Interviewer: The target is the glycine cleavage system H protein from Schistosomatidae.

Target sequence: MYVLLGRPTSLISKTILLSRTFSTSCKLTSNVYYTQKHEWIKVNGDVGTVGISKYAEQNLGDIVYVELPAVGDKVNVNDQCAVVESVKAVSEVYSPVSGTIIEVNSDVEKSTKIINQSPSDEGWLFKLRLSDLSQVKNLLSEENYDKFLTSES

Starting minibinder: PHIRNVELLSKALVRFIDEDGEIRDGYLYAFRRENGTVYWILLRLDGSNPRKFPDSEAEATKRRLRMVVIEQQ

In silico complex, binder last:
Amino acid sequence: MYVLLGRPTSLISKTILLSRTFSTSCKLTSNVYYTQKHEWIKVNGDVGTVGISKYAEQNLGDIVYVELPAVGDKVNVNDQCAVVESVKAVSEVYSPVSGTIIEVNSDVEKSTKIINQSPSDEGWLFKLRLSDLSQVKNLLSEENYDKFLTSES
Amino acid sequence: PHIRNVELLSKALVRFIDEDGEIRDGYLYAFRRENGTVYWILLRLDGSNPRKFPDSEAEATKRRLRMVVIEQQ
Repeated sequence: MYVLLGRPTSLISKTILLSRTFSTSCKLTSNVYYTQKHEWIKVNGDVGTVGISKYAEQNLGDIVYVELPAVGDKVNVNDQCAVVESVKAVSEVYSPVSGTIIEVNSDVEKSTKIINQSPSDEGWLFKLRLSDLSQVKNLLSEENYDKFLTSES
Repeated sequence: PHIRNVELLSKALVRFIDEDGEIRDGYLYAFRRENGTVYWILLRLDGSNPRKFPDSEAEATKRRLRMVVIEQQ
């Protein structure tokens, strides 16, 4: 009876370690796609979260103003739906996909520094419900975006 | 994003009476677009509450906010 219970911690410990390893594998951002105009989109089901890439943020510098779309706006792929302004440039942000805006980042509206501090995470601009999931196939994977950046430089 | 360059014409540290009645320090920027038009952006020191206005409204906005220049940068 107790012989079987004498090893429960080794199984739990291995399961916990495998779980941490799988969490580390989640750094492979297979649900993140890019445009050649340096927007990113993170797709989860039929919801996409959109921002500007770190490369775009670095080229812009200090951001001083942002214009976000309104919730309920319907956008087509490549429609201009946001504006990000810096001390040296104005950046027109285009939607990577077609859909309906369901959320805007009010924290970014209140403080534009969030985009500089965390362009790929907390500095997201808007979320939309995708109307055509097949459009994701036209976007660059993270690997292909990295190759694109190398060829562009 | 599609990027258009702007020319930074001025940056000033300013003090103003904000819309909530509080006295605040902030940064006031003036920019020129490629087509020659000028516009202004006002931020609090911490980068919060950005406001943009055209050059035609700049003097009225400065008066409404009781703005004084602390330091021209």

Designer: Every structure and every change in binding described here comes from computation, not from measurement.

Interviewer: The first step is Asn5Gln, in the binder's first strand. What happens?

Designer: It ranks about the same, so the starting design remains the baseline. Both amides only graze target Lys88 and Ala89, and the extra methylene reaches nothing new.

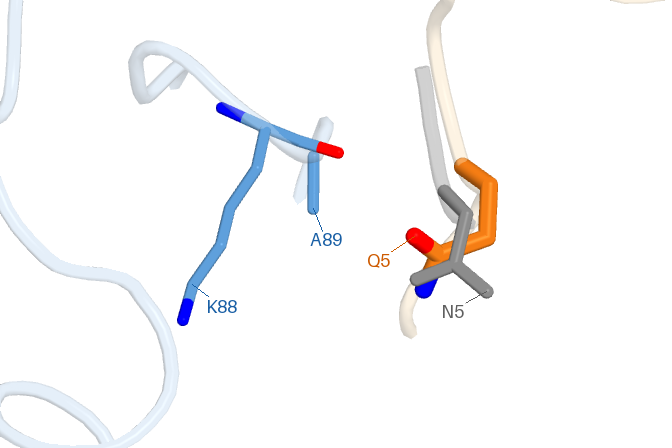
Binder Asn5Gln beside target Lys88 and Ala89, with the old side chain gray, the new one orange and target residues blue. The close-ups each come from a single predicted structure, whose polar contacts are dashed; some don't hold up in repeat predictions, and the text doesn't count them.

Interviewer: What about Pro1Gln and Ser48Thr, both in binder loops?

Designer: The pair gives a better predicted binder and becomes the baseline. Pro1 lies against target His38, Ile52, Ala56, Ser91 and Val93, whereas Gln1 rests on Lys37 and His38. Ser48 only brushes target Lys110 and Ser111, but Thr48, with its added methyl, settles against Ser111. Binder Phe31 loses touch with target Val64. Either mutation could account for the gain.

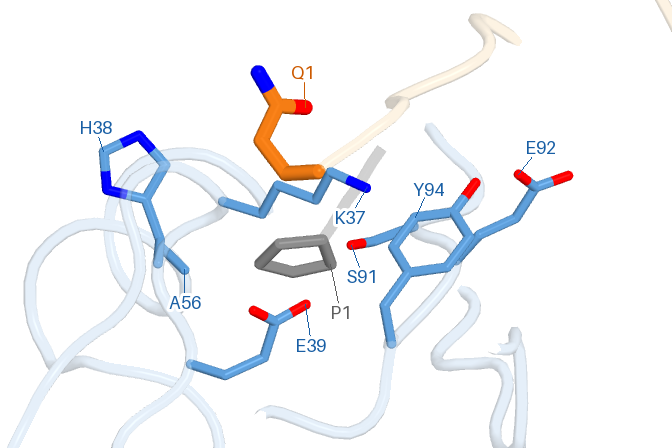
Binder Pro1Gln with nearby target residues, including Lys37, His38, Ala56 and Ser91.

Interviewer: And Lys52Phe, in the binder's fifth strand?

Designer: That ranks far worse, with no reliable bound arrangement, and is dropped. Lys52 lies along target Tyr65 and forms salt bridges with target Glu67 and Glu85. A phenyl ring could cover a tyrosine but cannot pair with carboxylates, so the missing positive charge is a likely cause.

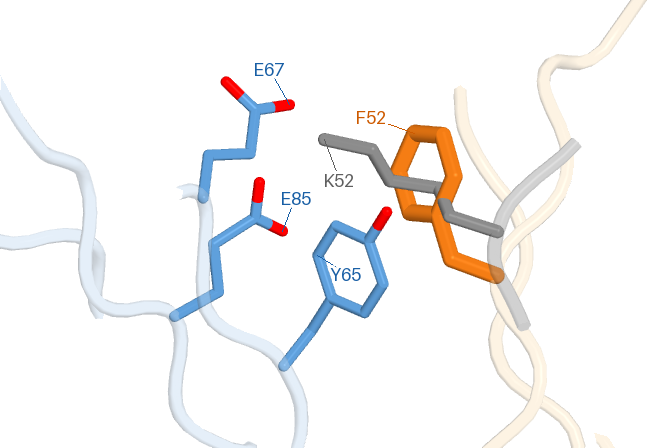
Binder Lys52Phe with target Tyr65, Glu67 and Glu85.

Interviewer: How does Asn5Asp fare together with the loop mutation Asp46Tyr?

Designer: The calculation disfavors them, and the baseline stays. Asp5 is as marginal to target Lys88 and Ala89 as Asn5. Asp46 hydrogen-bonds through its backbone to target Lys113, while Tyr46 hardly reaches that residue. Losing this bond may outweigh binder Phe31 regaining target Val64, though the two mutations' effects cannot be separated.

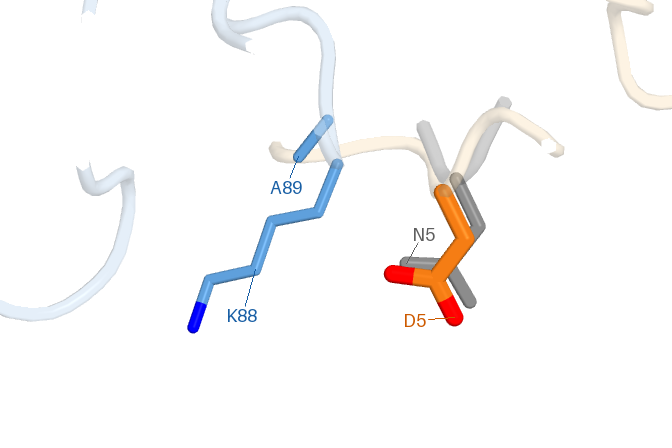
Binder Asn5Asp beside target Lys88 and Ala89.

Interviewer: What does Arg4His do in the first strand?

Designer: It ranks better and is carried forward. Both residues make a backbone hydrogen bond with the backbone of target Val90. Arginine's salt bridge to target Glu92 gives way to a hydrogen bond, with the histidine ring also lying against that glutamate. Binder His2 picks up target Lys37, and binder Phe31 recovers target Val64. A compact ring may fit here better than a long, flexible charged chain.

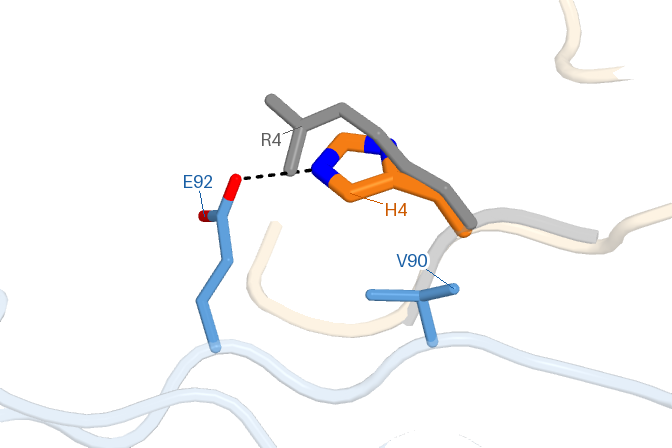
Binder Arg4His with target Val90 and Glu92.

Interviewer: What comes of Phe31Trp in the third strand with Leu43Phe in the fourth?

Designer: A much poorer predicted binder, which is set aside. Trp31 keeps phenylalanine's contacts with target Val64 and Val87 and adds a hydrogen bond to the Val87 backbone. Phe43 meets Val64 as leucine does. New contacts appear elsewhere, but binder Tyr29 leaves target Val64, binder Asp46 loses its bond to target Lys113, and binder Thr48 comes off target Ser111. The larger rings may shift how the whole binder sits.

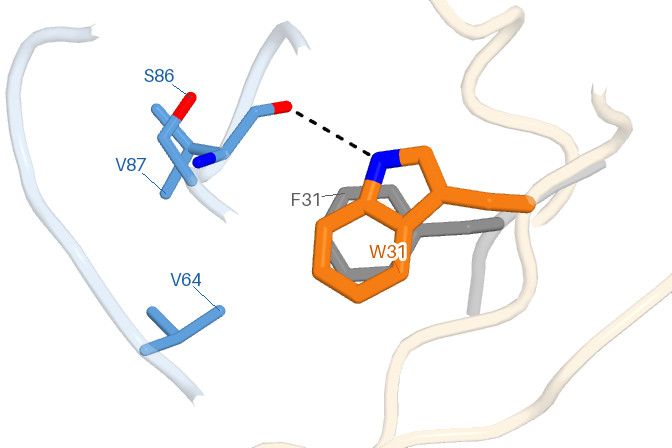
Binder Phe31Trp with target Val64, Ser86 and Val87.

Interviewer: Take Arg33Tyr, Tyr39Asp and Asn49Tyr together. How do they compare?

Designer: The calculation favors them, and all three join the baseline. Arg33, in the third strand, has no lasting target contact, whereas Tyr33 hydrogen-bonds to target Glu85 and lies against it and Val90. Asp39, in the fourth strand, gives up Tyr39's bond to Glu85, so that job passes between strands. In the loop, Tyr49 keeps asparagine's backbone bond with target Lys110 and also leans on that lysine. Tyrosine offers both a hydroxyl and a broad face, which plausibly helps, but no single mutation can be credited.

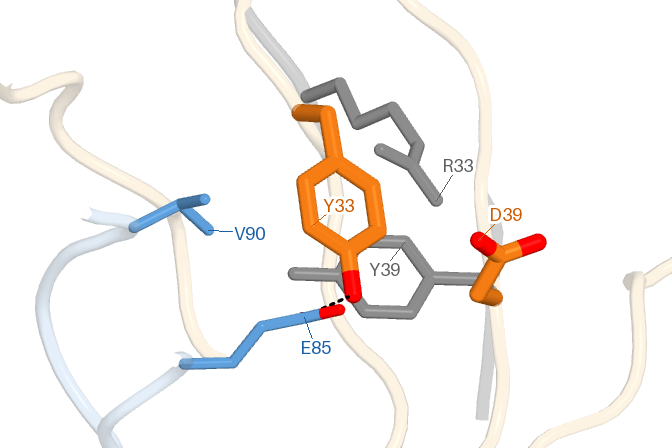
Binder Arg33Tyr and Tyr39Asp near target Glu85 and Val90.

Interviewer: And Val6Tyr, Tyr33His and Lys52Ser?

Designer: This variant ranks far worse and is discarded, with its placement on the target uncertain. In the baseline, loop residue Val6 bonds to the backbone of target Lys88 and nestles against Lys88, Ala89 and Val90, where tyrosine may be too bulky. Histidine has less reach than Tyr33 toward target Glu85, and serine cannot replace the salt bridges of Lys52. Any of these could contribute.

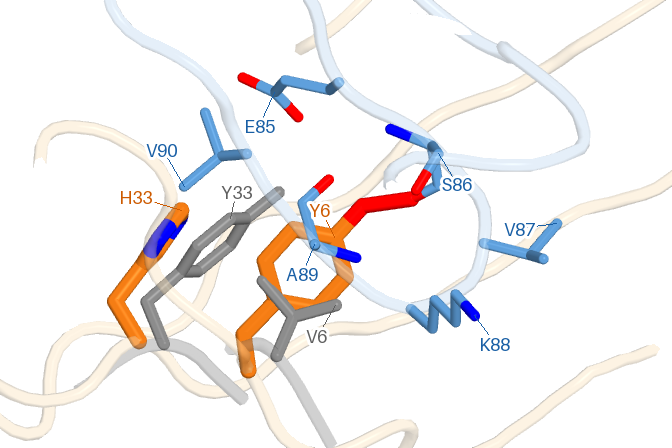
Binder Val6Tyr and Tyr33His along the target stretch from Glu85 to Val90.

Interviewer: What about Tyr29Arg, Ile41Pro and Leu43Phe?

Designer: They are strongly disfavored by the calculation, which finds no dependable complex, so nothing is kept. All three original strand residues touch target Val64, with Tyr29 also on Val87 and Ile41 on Tyr65. Arginine brings charge to this nonpolar patch, proline removes a backbone hydrogen-bond donor from a strand, and phenylalanine adds bulk. The failure may involve both the patch and the binder's own sheet.

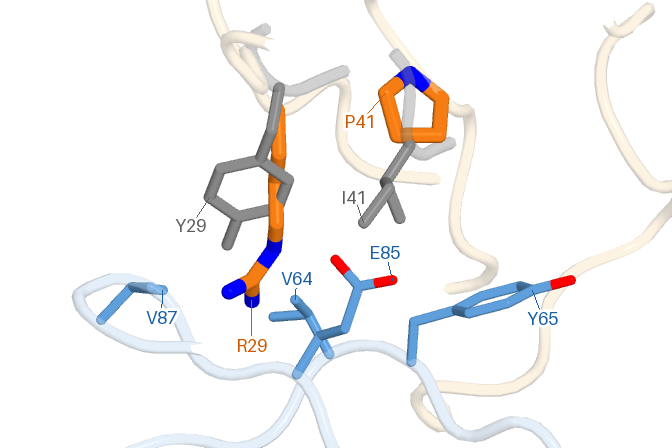
Binder Ile41Pro and Tyr29Arg, laid onto the earlier design's pose, with target Val64, Tyr65, Glu85 and Val87.

Interviewer: How do Arg51Glu and Lys52Glu do in the fifth strand?

Designer: The result is a far poorer predicted binder without a trustworthy pose, and the baseline holds. Arg51 only skims target Tyr65, but Lys52 pairs with target Glu67 and Glu85. Reversing both charges probably turns attraction into repulsion at this acidic site.

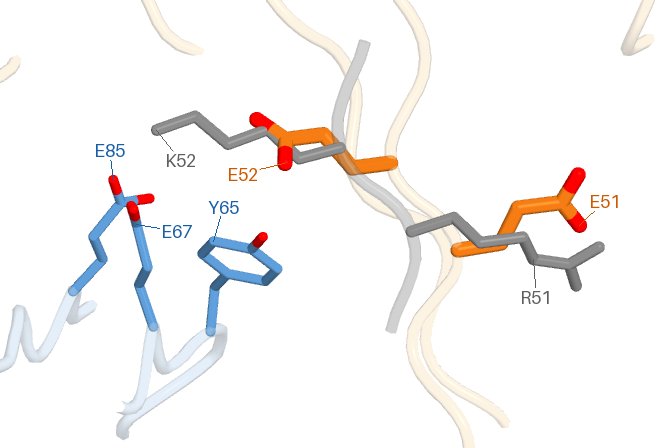
Binder Lys52Glu and Arg51Glu near target Tyr65, Glu67 and Glu85.

Interviewer: And Pro50Ile, in the loop just before that strand?

Designer: It ranks far worse and is not retained. Pro50 sits against target Tyr65, while Ile50 makes no consistent contact. Binder Tyr49 moves from packing on target Lys110 to Tyr65, binder Ile41 loses Tyr65, and binder Lys52 loses its salt bridge to target Glu67. Proline's ring restricts the backbone, so it likely holds its neighbors in position in a way that isoleucine cannot.

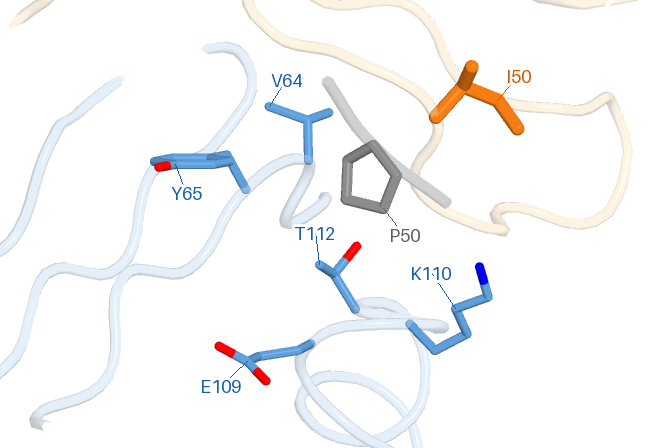
Binder Pro50Ile with nearby target residues, including Val64, Tyr65 and Lys110.

Interviewer: What happens with Tyr49Gly and Lys52Arg?

Designer: They rank worse, leaving the baseline unchanged. Gly49 retains the backbone bond with target Lys110 but has no side chain to lay against it. Arg52 keeps target Tyr65 and the salt bridge to Glu85, but misses Glu67. Binder Val6 and Tyr33 also lose some packing, and binder Asp46 no longer bonds to target Lys113. Charge alone may not reproduce lysine's fit, although glycine's flexibility could equally be responsible.

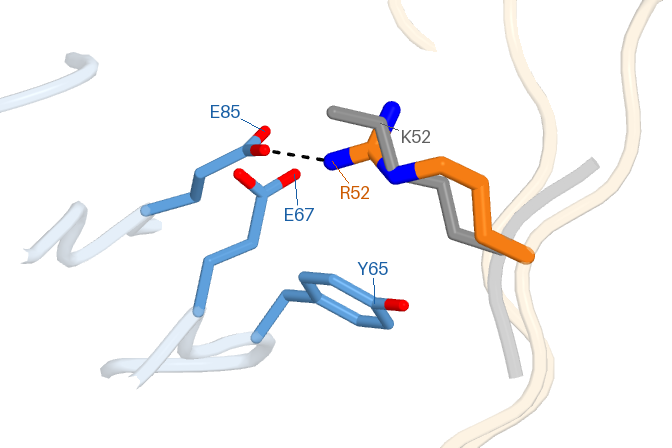
Binder Lys52Arg with target Tyr65, Glu67 and Glu85.

Interviewer: How about Ile3Asn and Asn5Pro in the first strand?

Designer: The calculation heavily disfavors the pair and cannot place the binder with confidence, so both are dropped. Ile3 rests on target Ser91, and asparagine is a more polar substitute. Asn5 contributes little directly, but its neighbors His4 and Val6 bond to the target's backbone. Proline between them could distort that pairing.

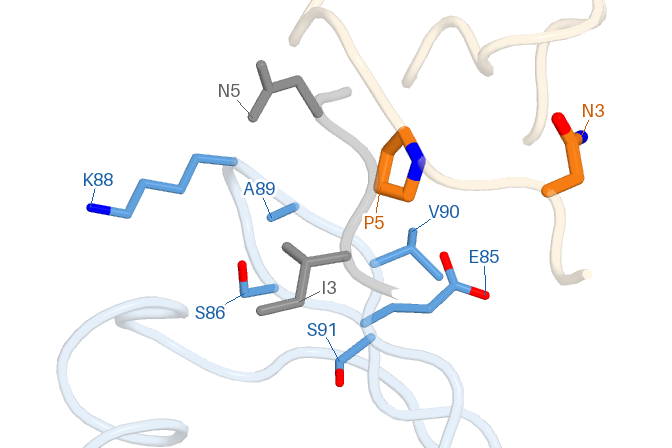
Binder Asn5Pro and Ile3Asn, laid onto the earlier design's pose, near target residues including Lys88, Ala89, Val90 and Ser91.

Interviewer: And Phe31Trp combined with Asp46Tyr?

Designer: That is a much poorer predicted binder, with no credible docking, and it is left behind. The mutations alter Phe31, which covers target Val64 and Val87, and Asp46, whose backbone bonds to target Lys113. Each also appears in an earlier disfavored pair, which makes both suspect without isolating either.

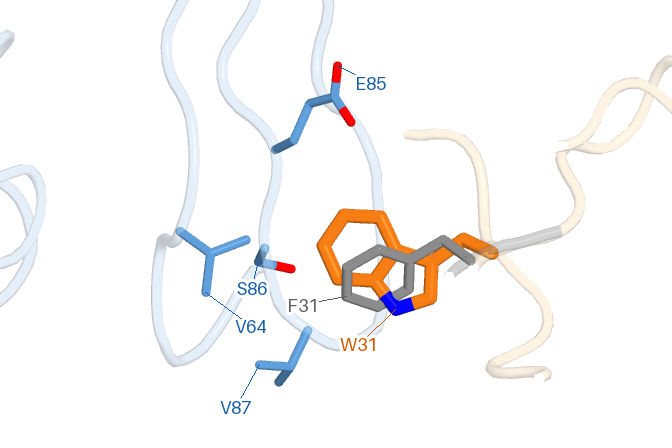
Binder Phe31Trp near target Val64, Glu85, Ser86 and Val87.

Interviewer: What do Leu8Tyr, in the second strand, and Phe31Leu give?

Designer: A design that ranks worse, so the baseline stands. Tyr8, like Leu8, scarcely meets target Val87. Leu31 keeps Val87 but loses Val64. Although binder Val6 gains target Val87, binder Tyr29 slips off target Val64 and binder Ile41 off target Tyr65. Leucine may be too small to span both valines.

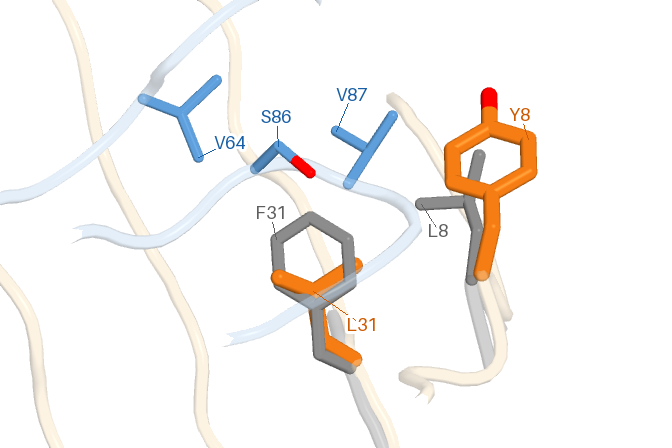
Binder Phe31Leu and Leu8Tyr near target Val64, Ser86 and Val87.

Interviewer: And Ile41Glu with Tyr49Phe?

Designer: They are sharply disfavored by the calculation and are not adopted. Phe49 preserves tyrosine's contacts with target Lys110, and Glu41 still touches target Val64 and Tyr65. Yet binder Tyr29 loses target Val64, and binder Lys52 loses target Glu67. A carboxylate on a nonpolar patch near the target's glutamates is the likelier culprit, though that is an inference.

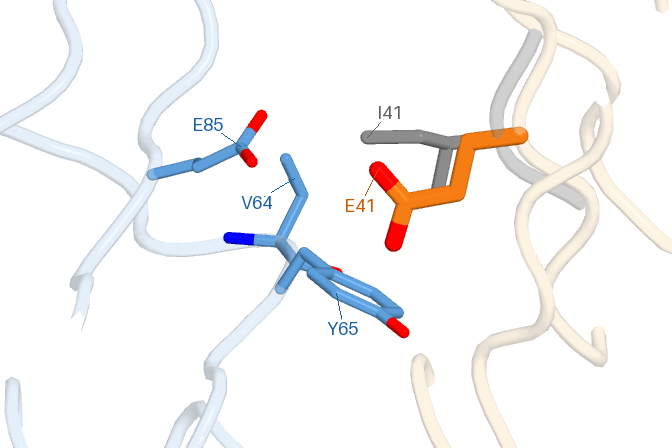
Binder Ile41Glu with target Val64, Tyr65 and Glu85.

Interviewer: Which design comes out best overall?

Designer: The one carrying Pro1Gln, Arg4His, Arg33Tyr, Tyr39Asp, Ser48Thr and Asn49Tyr. It ranks far better than the start, and its interface is predicted with confidence.

Final sequence: QHIHNVELLSKALVRFIDEDGEIRDGYLYAFRYENGTVDWILLRLDGTYPRKFPDSEAEATKRRLRMVVIEQQ

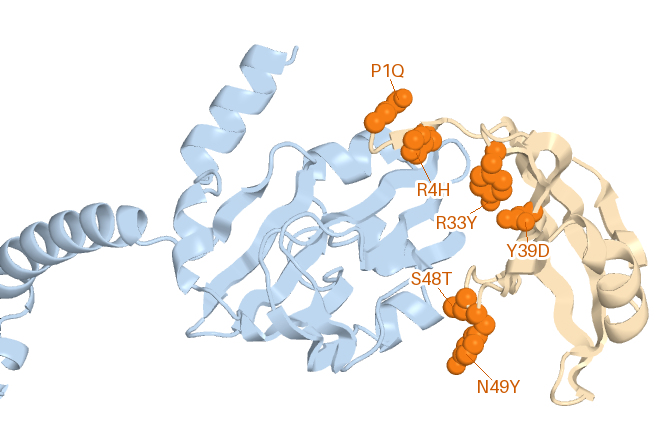
The whole final complex, with the target pale blue, the binder pale orange and side chains that differ from the start as orange spheres.

Interviewer: So what does this target want from a binder?

Designer: The predictions favor backbone pairing of binder His2, His4 and Val6 with target Glu92, Val90 and Lys88, and histidine over arginine at position 4. The target's Val64, Tyr65 and Val87 patch suits nonpolar surfaces of matching size, supplied by binder Tyr29, Phe31, Ile41 and Leu43.

Beside that patch, the calculation prefers binder Lys52, which reaches both target Glu67 and Glu85, and Pro50, which appears to brace the loop. The favored design also places Tyr33 on target Glu85 and Val90, Tyr49 on target Lys110, Thr48 on target Ser111, and the Asp46 backbone by target Lys113.

The clearest things to avoid are Lys52Phe and Pro50Ile, each strongly disfavored on its own. Combined mutations also warn against acidic residues at binder positions 41 and 52, proline within the contacting strands, and extra bulk against target Val64.